The starting design was an antibody Fv modelled against a patch of strands and loops on a bacterial PilZ domain-containing protein.

Target: MAYTGPERRRYPRIDGRFVVSYRLLDDENNVDVTQTKNLSIGGLLFTTNRPFEVGSNIALEIRLPYDRSPIMLICKVVDSREITKNLIYDTRVKFIATDKRHIKTLSQTVDFYLKKGDTK

Starting design: VH: EVQLVESGGGLVQPGGSLRLSCAASGFRLILYRIHWVRQAPGQGLEWVAYIQSIDGETSYADSVKGRFTISADTSKNTAYLQMNSLRAEDTAVYYCARFSQGSRRGGNGAYLDYWGQGTLVTVSS VL: DIQMTQSPSSLSASVGDRVTITCRASQSIGDRLAWYQQKPGKAPKLLIYSASTLQSGVPSRFSGSRSGTDFTLTISSLQPEDFATYYCQQFSFSSGRMTFGQGTKVEIK

Computed backbone of the complex, before any changes:
């Protein structure tokens, strides 16, 4: 069977419910708030209230533990799957324009939660 | 006010080159895709290429692939179309236009909401 | 590439007439269809996006609809300023390619 996922996993993922705000990159007036289902240094899966076309761009803000301010992430949609008809979607994104400081913060967060899970 | 202004058109011989500019104002180029669309005299609209400045993604129509190169300079808020190996069939008014994916319900939009007034390229011996 | 077949290529109509222009996609494009108006010597102007959403500032006599891969632009009561050429357009996020219909010229009868 050929690869069927929208993206091959390159980085460890943590199952985490982080609050995010998100919008289409070019639509500043339509911000929604939701939570992630999982997170890596290369992307995340989050719940959306509508589908997104693969290849479209999202600006996303996530607040991580011990950060003074939220992190802005510029993303490209790799999948958007209907979970509840016309209401709930699982949307997966990859990060495409990332400040090195934000990558470091993401990496530290992922590492912390991986260690936490290992010791439980 | 959103504006797009094309420049750089003119008369060129077959095999020649031109560089078109698309100066944007009233919005940040880095947040949008910019498309080039051309229209030969008396003809319809033909899509040429786009660039997405945020990650450098580009796409080209088959008719221009390998001869045209689209680029952007976000510090100048300007997109460019480098046209090489020009042919008579490249004669057209060239428009740059802003792509928007904004939509509320039923998925993303995919449309050109603002257009420049065009610049004429004439390829003739 | 996805082909957009637009009909008719031209039509003649009087002020007050109901005008219908159609565009057919060669494969499914969902609602990602836009309509443009172009007057002689001018750049195209966006009328409708996402098949049926009216752009800000566009008169309500313009409307769009979809049935499968068939899309319709309707002008309910043609006005003198509506004599122009109209184009439909699609964009594929997966291929990164855009195509237009060949256009419909609306002329005074």
């Amino acid at each position: 069977m050929a690869y069927t996922g929208p993206e091959r996993r390159r980085y460890p993922r943590i199952d985490g419910r982080f609050v995010v705000s998100y919008r289409l990159l070019d639509d500043e007036n339509n911000v929604d708030v939701t939570q992630t289902k999982n997170l890596s240094i290369g992307g995340l899966l989050f719940t959306t209230n509508r589908p997104f076309e693969v290849g479209s761009n999202i600006a996303l803000e996530i607040r991580l533990p011990y950060d003074r301010s939220p992190i802005m992430l510029i993303c490209k949609v790799v999948d958007s799957r209907e979970i509840t008809k016309n209401l709930i979607y699982d949307t997966r994104v990859k990060f495409i324009a990332t400040d090195k400081r934000h990558i470091k913060t993401l990496s530290q967060t992922v590492d912390f939660y991986l260690k936490k899970g290992d010791t439980k | 006010e959103v504006q797009l202004v094309e420049s750089g058109g003119g008369l060129v011989q077959p095999g020649g080159s031109l560089r078109l500019s698309c100066a944007a104002s009233g919005f940040r180029l880095i947040l949008y895709r910019i498309h080039w669309v051309r229209q030969a005299p008396g003809q319809g609209l033909e899509w040429v290429a786009y660039i997405q400045s945020i990650d450098g993604e580009t796409s080209y129509a088959d008719s221009v692939k390998g001869r045209f190169t689209i680029s952007a300079d976000t510090s100048k808020n300007t997109a460019y179309l480098q046209m090489n190996s020009l042919r008579a069939e490249d004669t057209a008014v060239y428009y740059c236009a802003r792509f928007s994916q904004g939509s509320r319900r039923g998925g993303n939009g995919a449309y050109l909401d603002y257009w420049g007034q065009g610049t004429l390229v004439t390829v003739s011996s | 590439d996805i082909q957009m077949t637009q009909s008719p290529s031209s039509l003649s109509a009087s002020v007050g007439d109901r005008v219908t222009i159609t565009c057919r996609a060669s494969q499914s494009i969902g609602d990602r269809l836009a309509w443009y108006q172009q007057k002689p010597g001018k750049a195209p102007k966006l009328l409708i996006y996402s098949a049926s959403t009216l752009q800000s500032g566009v008169p309500s006599r313009f409307s769009g609809s979809r049935s499968g891969t068939d899309f319709t632009l309707t002008i309910s009561s043609l006005q003198p300023e509506d004599f122009a050429t109209y184009y439909c357009q699609q964009f594929s996020f997966s291929s990164g390619r855009m195509t237009f219909g060949q256009g419909t010229k609306v002329e005074i009868k």

Structures and affinity changes alike came from prediction, and nothing was measured at the bench. Binder residues are marked HC (heavy chain) or LC (light chain) and numbered sequentially along each.

In CDR-H1, HC Leu31 and Tyr32 rested on target Leu25 and Asp26, while HC Arg33 hydrogen-bonded to the target Gly55 backbone. In CDR-H2, HC Gln52 bonded to target Asn57, HC Ile54 lay against target Ile74 and Ala97, and HC Asp55 and Glu57 formed salt bridges with target Lys76. From CDR-H3, HC Gln101 reached target Leu24, Asp26 and Asn57. HC Asn108 joined LC Arg32 and Phe93 around target Glu53.

The first variant put phenylalanine in place of HC Gln101 and arginine in place of HC Ser103, and was expected to reduce affinity sharply. The glutamine had hydrogen-bonded to target Asp26 and the Asn57 backbone, whereas the serine only grazed the surface. No reliable pose emerged to show new contacts.

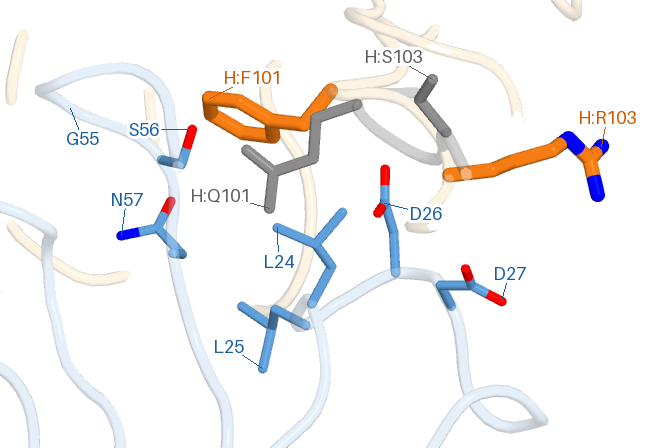
Phenylalanine at HC 101 and arginine at HC 103 near target Leu24, Asp26 and Asn57, with old side chains gray, new ones orange and target residues blue. In every panel, a dashed line is a polar contact in that particular model; the discussion ignores those that don't recur across predictions.

Leucine in place of HC Gln101, with isoleucine in place of HC Gly107, brought a large predicted loss of affinity. The complex could not be placed with confidence. Leucine lacks glutamine's hydrogen-bonding amide, and isoleucine may have crowded target Arg50 and Pro51, which the glycine had skimmed.

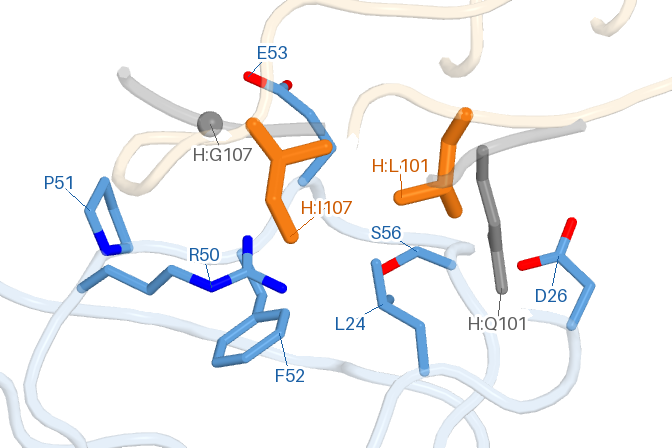
Leucine at HC 101 and isoleucine at HC 107, laid onto the earlier pose near target Asp26, Arg50 and Pro51.

With tyrosine in place of HC Leu31 and threonine in place of LC Asp31, expected affinity was essentially unchanged. Tyrosine lay on target Leu25 as leucine had, and neither residue at LC 31 made lasting contact. The starting design remained the incumbent.

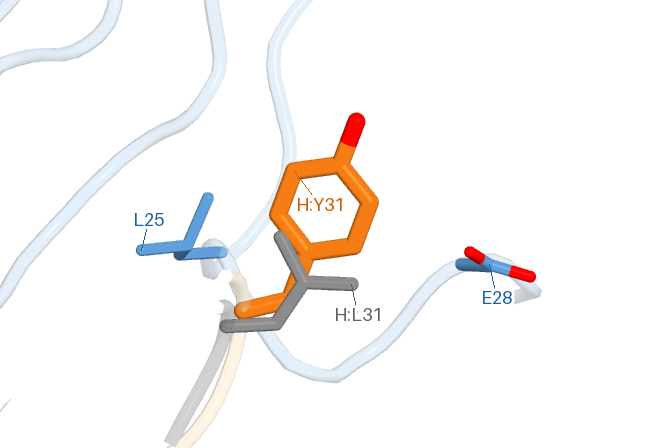
Tyrosine at HC 31 beside target Leu25 and Glu28.

Tyrosines in place of HC Arg33 and HC Asn108 were expected to reduce affinity greatly. The original pair had supplied hydrogen bonds to target Glu53, Gly55 and Ser56. Bulky rings perhaps could not reproduce that geometry, though there was no dependable pose to inspect.

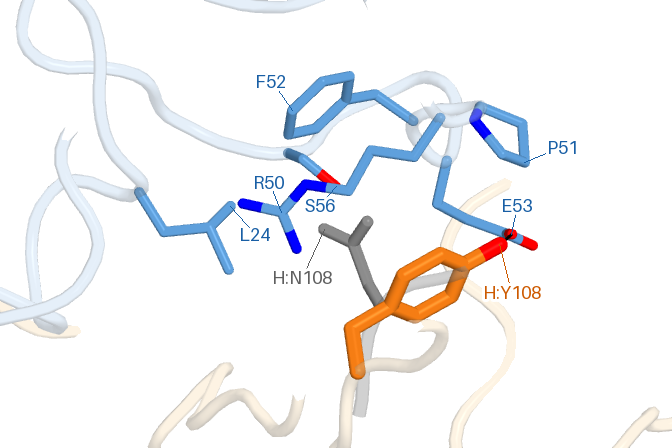
Tyrosine at HC 108 near target Glu53 and Ser56.

Threonine in place of HC Tyr32 and lysine in place of HC Arg33 lowered predicted affinity. Threonine scarcely reached target Asp26, where the ring had rested. Lysine lost arginine's bond to the target Gly55 backbone and only brushed Asn57, suggesting that both replacements were too short.

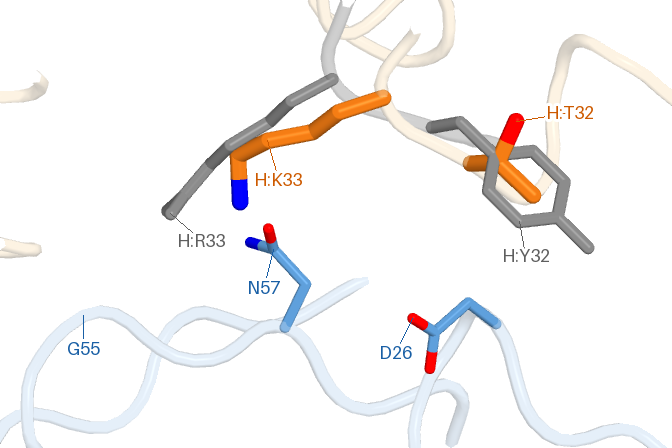
Threonine at HC 32 and lysine at HC 33 with target Asp26, Gly55 and Asn57.

Next came proline in place of HC Asp55 and aspartate in place of HC Arg105, a pairing expected to reduce affinity. Proline contacted target Ile74 and Ile96 but gave up the Lys76 salt bridge, and HC Arg33 lost its backbone bond. HC 105 had no stable contact before or after. The added packing apparently could not offset the losses.

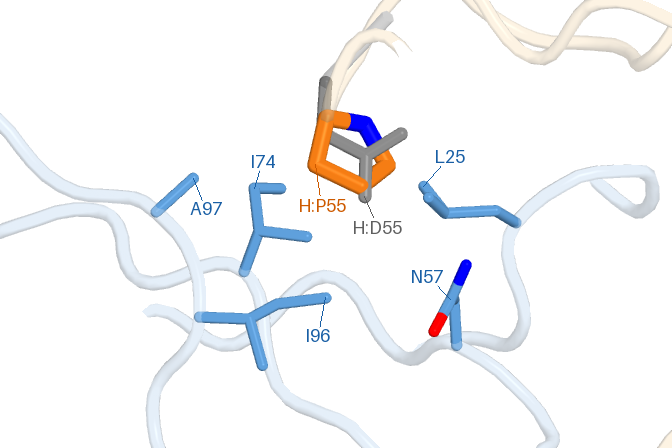
Proline at HC 55 near target Ile74 and Ile96, with the old binder laid onto the new pose.

Lysine in place of HC Tyr32, alongside tyrosine in place of HC Gln101, cut expected affinity steeply. Both original residues had touched target Asp26, so the hold on that loop may have been disturbed twice over. The variant's placement was uncertain.

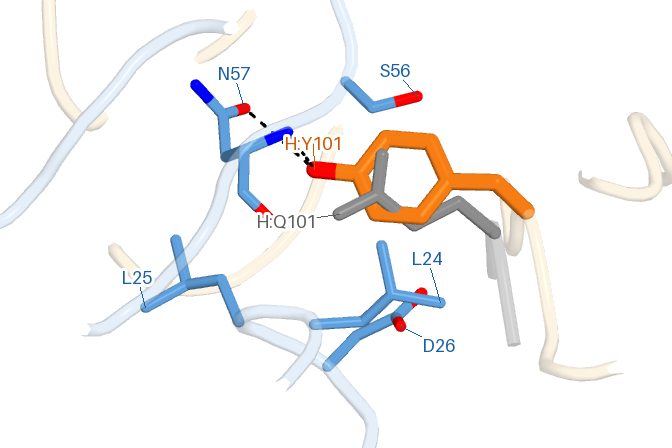
Tyrosine at HC 101 near target Leu24, Asp26 and Asn57.

A variant with isoleucine in place of HC Gln101 and tyrosine in place of LC Phe93 was expected to reduce affinity severely. The phenylalanine had covered target Glu53 and Ser56, and no trustworthy pose survived the change. Every hydrophobic or aromatic replacement at HC 101 had now ended this way, suggesting a polar site, although each came with a second mutation.

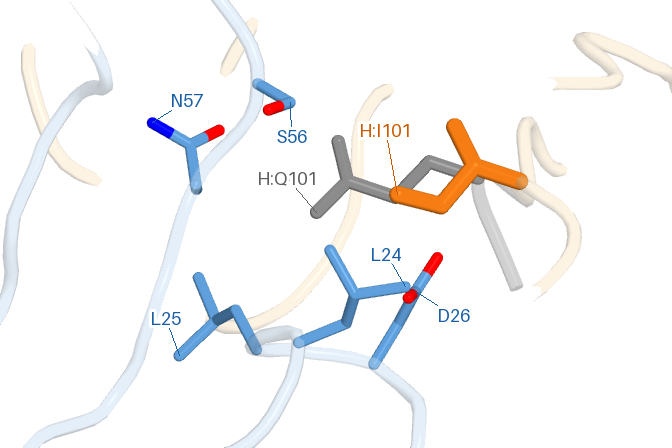
Isoleucine at HC 101, laid onto the earlier pose beside target Leu24, Asp26 and Asn57.

Tyrosine in place of HC Leu31 and histidine in place of HC Tyr32 were expected to enhance affinity, and this variant became the incumbent. The rings kept the contacts with target Leu25 and Asp26. HC Gln101 gained a hydrogen bond to target Asp26, although HC Asp55 lost its salt bridge and HC Asn108 a backbone bond. The tyrosine's earlier neutral showing hinted at a role for histidine, but neither mutation was tested alone, and the contacts gave no clear explanation.

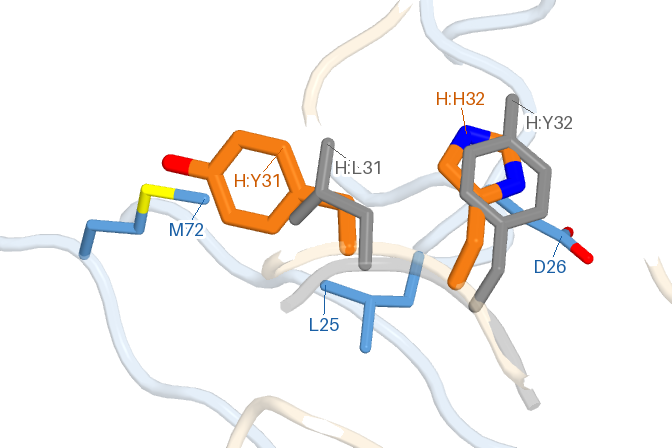
Tyrosine at HC 31 and histidine at HC 32 with target Leu25, Asp26 and Met72.

On that background, alanine in place of HC Ser103 and leucine in place of LC Phe93 weakened predicted binding. Alanine, like serine, made only glancing contact. Leucine retained target Glu53 but left Gly55 and Ser56, perhaps for want of a broad ring, and HC Arg33 lost its bonds to target Gly55 and Asn57.

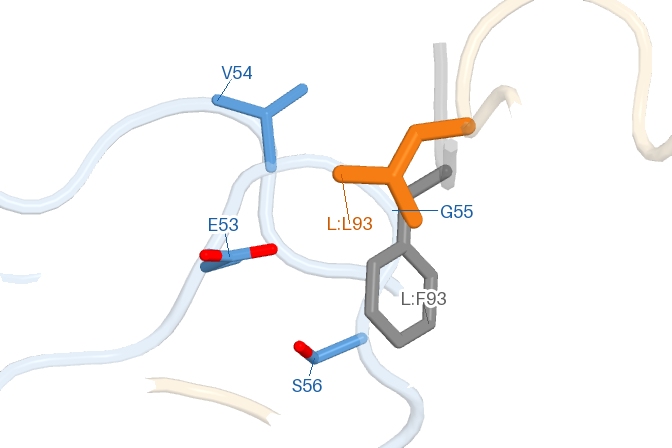
Leucine at LC 93 beside target Glu53, Gly55 and Ser56.

Asparagine in place of HC Gln52, with serine in place of HC Gln101, was expected to enhance affinity, and both were carried into the new incumbent. Asparagine hydrogen-bonded to target Asn57, which its predecessor had by then only grazed. Serine shed glutamine's packing and its bond to the target Asn57 backbone but kept the bonds to Asp26. The HC Asp55 salt bridge and HC Asn108 backbone bond returned, so the shorter side chains may have let neighbouring residues seat better.

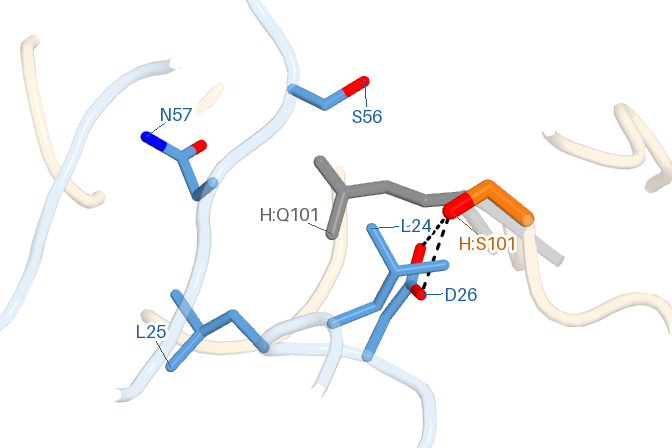
Serine at HC 101 near target Leu24, Asp26 and Asn57.

With serine in place of HC Asn52 and asparagine in place of HC Ser101, expected affinity fell far below the incumbent's. The bond from HC 52 to target Asn57 disappeared. HC 101 gained target Leu24 and Ser56 but held Asp26 only through its own backbone. HC Arg33 also came close to target Lys76, a probably repulsive pairing.

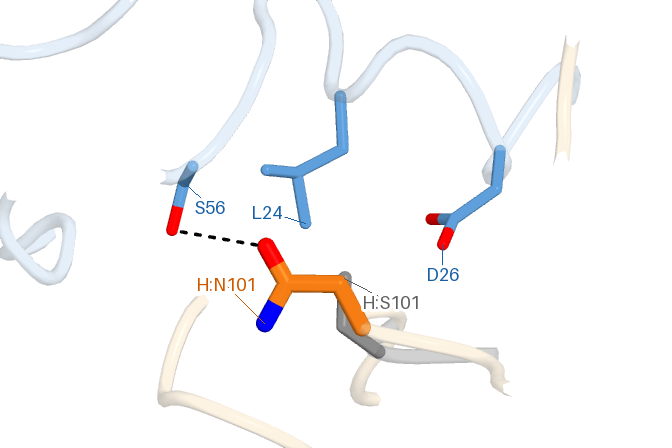
Asparagine at HC 101 with target Leu24, Asp26 and Ser56.

Valine in place of HC Gly102 and alanine in place of HC Ser103 left predicted affinity about level, and neither was kept. Valine stayed peripheral, while alanine nestled against target Leu24, Arg50 and Phe52. HC Asn108 lost its bonds to target Glu53 and Ser56, possibly cancelling that gain.

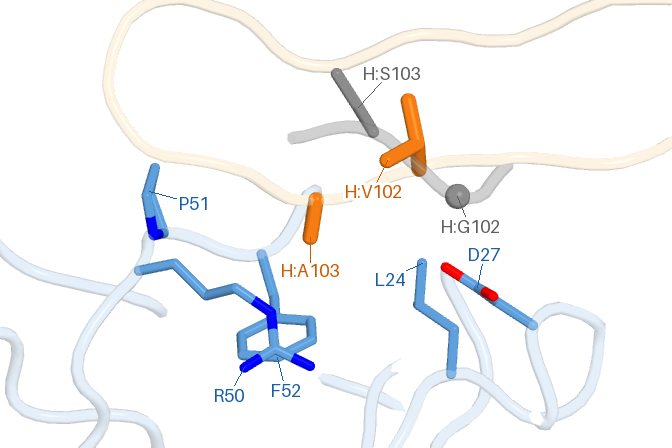
Valine at HC 102 and alanine at HC 103 near target Leu24, Arg50 and Phe52, with the old binder laid onto the new pose.

Serine in place of HC Ile54 and glutamine in place of HC Asp55 were expected to reduce affinity drastically. Isoleucine had covered target Leu25, Ile74 and Ile96, and aspartate had paired with Lys76. Removing hydrophobic bulk and charge together may explain why no convincing pose remained.

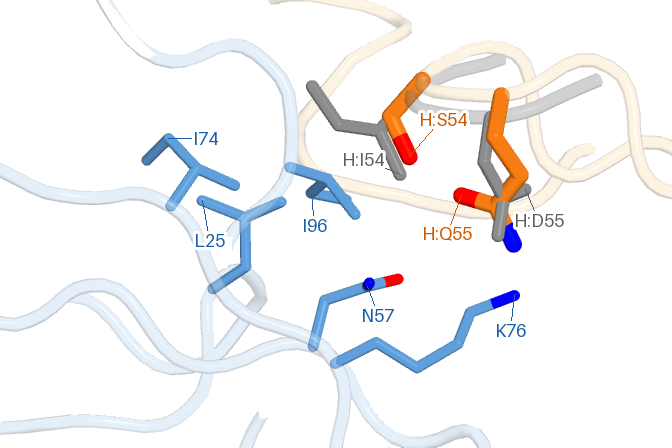
Serine at HC 54 and glutamine at HC 55, laid onto the earlier pose near target Ile74, Lys76 and Ile96.

For aspartate in place of HC Arg104 and asparagine in place of LC Phe93, the prediction was much weaker binding. HC 104 made no persistent contact in either form. Asparagine added bonds to target Glu53 and the Val54 backbone, but HC Arg33 and Asn108 lost theirs to target Gly55 and Ser56. New polar contacts seemingly did not replace the ring, though the charge reversal could also have mattered.

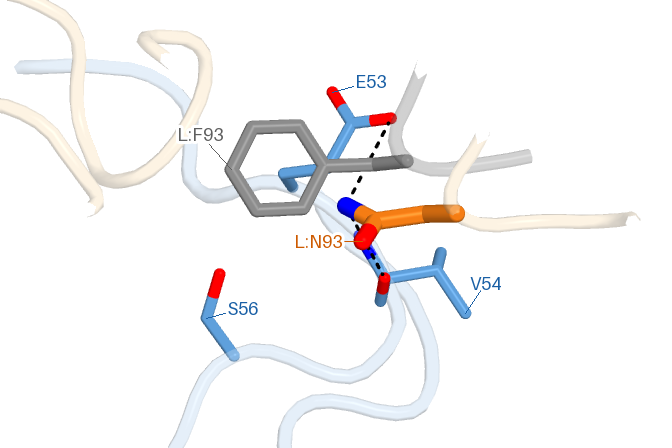
Asparagine at LC 93 with target Glu53, Val54 and Ser56.

Glutamate in place of HC Asp55, with lysine in place of HC Asn108, was expected to reduce affinity by a wide margin. Glutamate preserved the salt bridge to target Lys76 and added a bond to Asn57. Lysine hardly met target Glu53 and lost asparagine's hydrogen bonds, making it the likelier, though unproven, cause. HC Arg33 again lost its backbone bond.

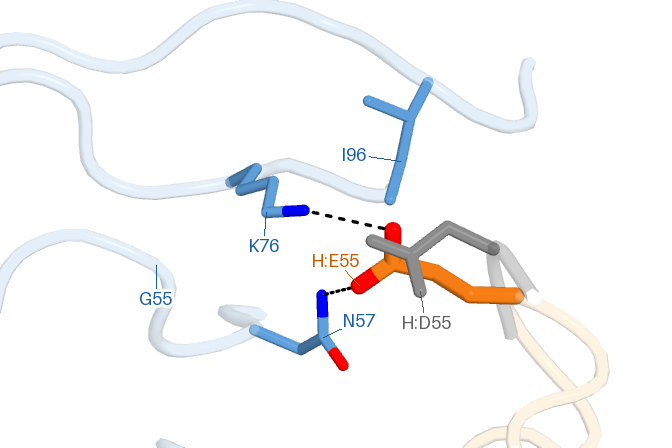
Glutamate at HC 55 near target Asn57, Lys76 and Ile96.

The best design overall carried HC Tyr31, His32, Asn52 and Ser101. Its interface was confidently modelled, and its expected affinity was far above that of the start.

Final design: VH: EVQLVESGGGLVQPGGSLRLSCAASGFRLIYHRIHWVRQAPGQGLEWVAYINSIDGETSYADSVKGRFTISADTSKNTAYLQMNSLRAEDTAVYYCARFSSGSRRGGNGAYLDYWGQGTLVTVSS VL: DIQMTQSPSSLSASVGDRVTITCRASQSIGDRLAWYQQKPGKAPKLLIYSASTLQSGVPSRFSGSRSGTDFTLTISSLQPEDFATYYCQQFSFSSGRMTFGQGTKVEIK

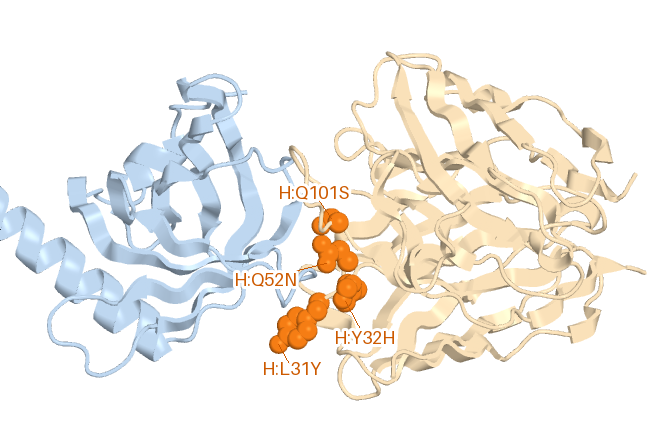
The final complex, with the target pale blue, the binder pale orange and side chains differing from the start as orange spheres.

The predictions favored compact polar side chains of the right reach: HC Asn52 for target Asn57, HC Ser101 for target Asp26, and HC Asn108 for target Glu53 and Ser56. Around these, they favored rings at HC 31 and 32 over target Leu25 and Asp26, a long arginine at HC 33 for the target Gly55 backbone, a hydrophobe at HC 54 for target Leu25, Ile74 and Ile96, and an acid at HC 55 facing target Lys76. Target Glu53 was best served by LC Phe93 alongside the positive LC Arg32, which was never varied. With the caveat that mutations always came in pairs, the predictions argued against hydrophobic or aromatic residues at HC 101, larger ones at HC 108, and losing the ring at LC 93.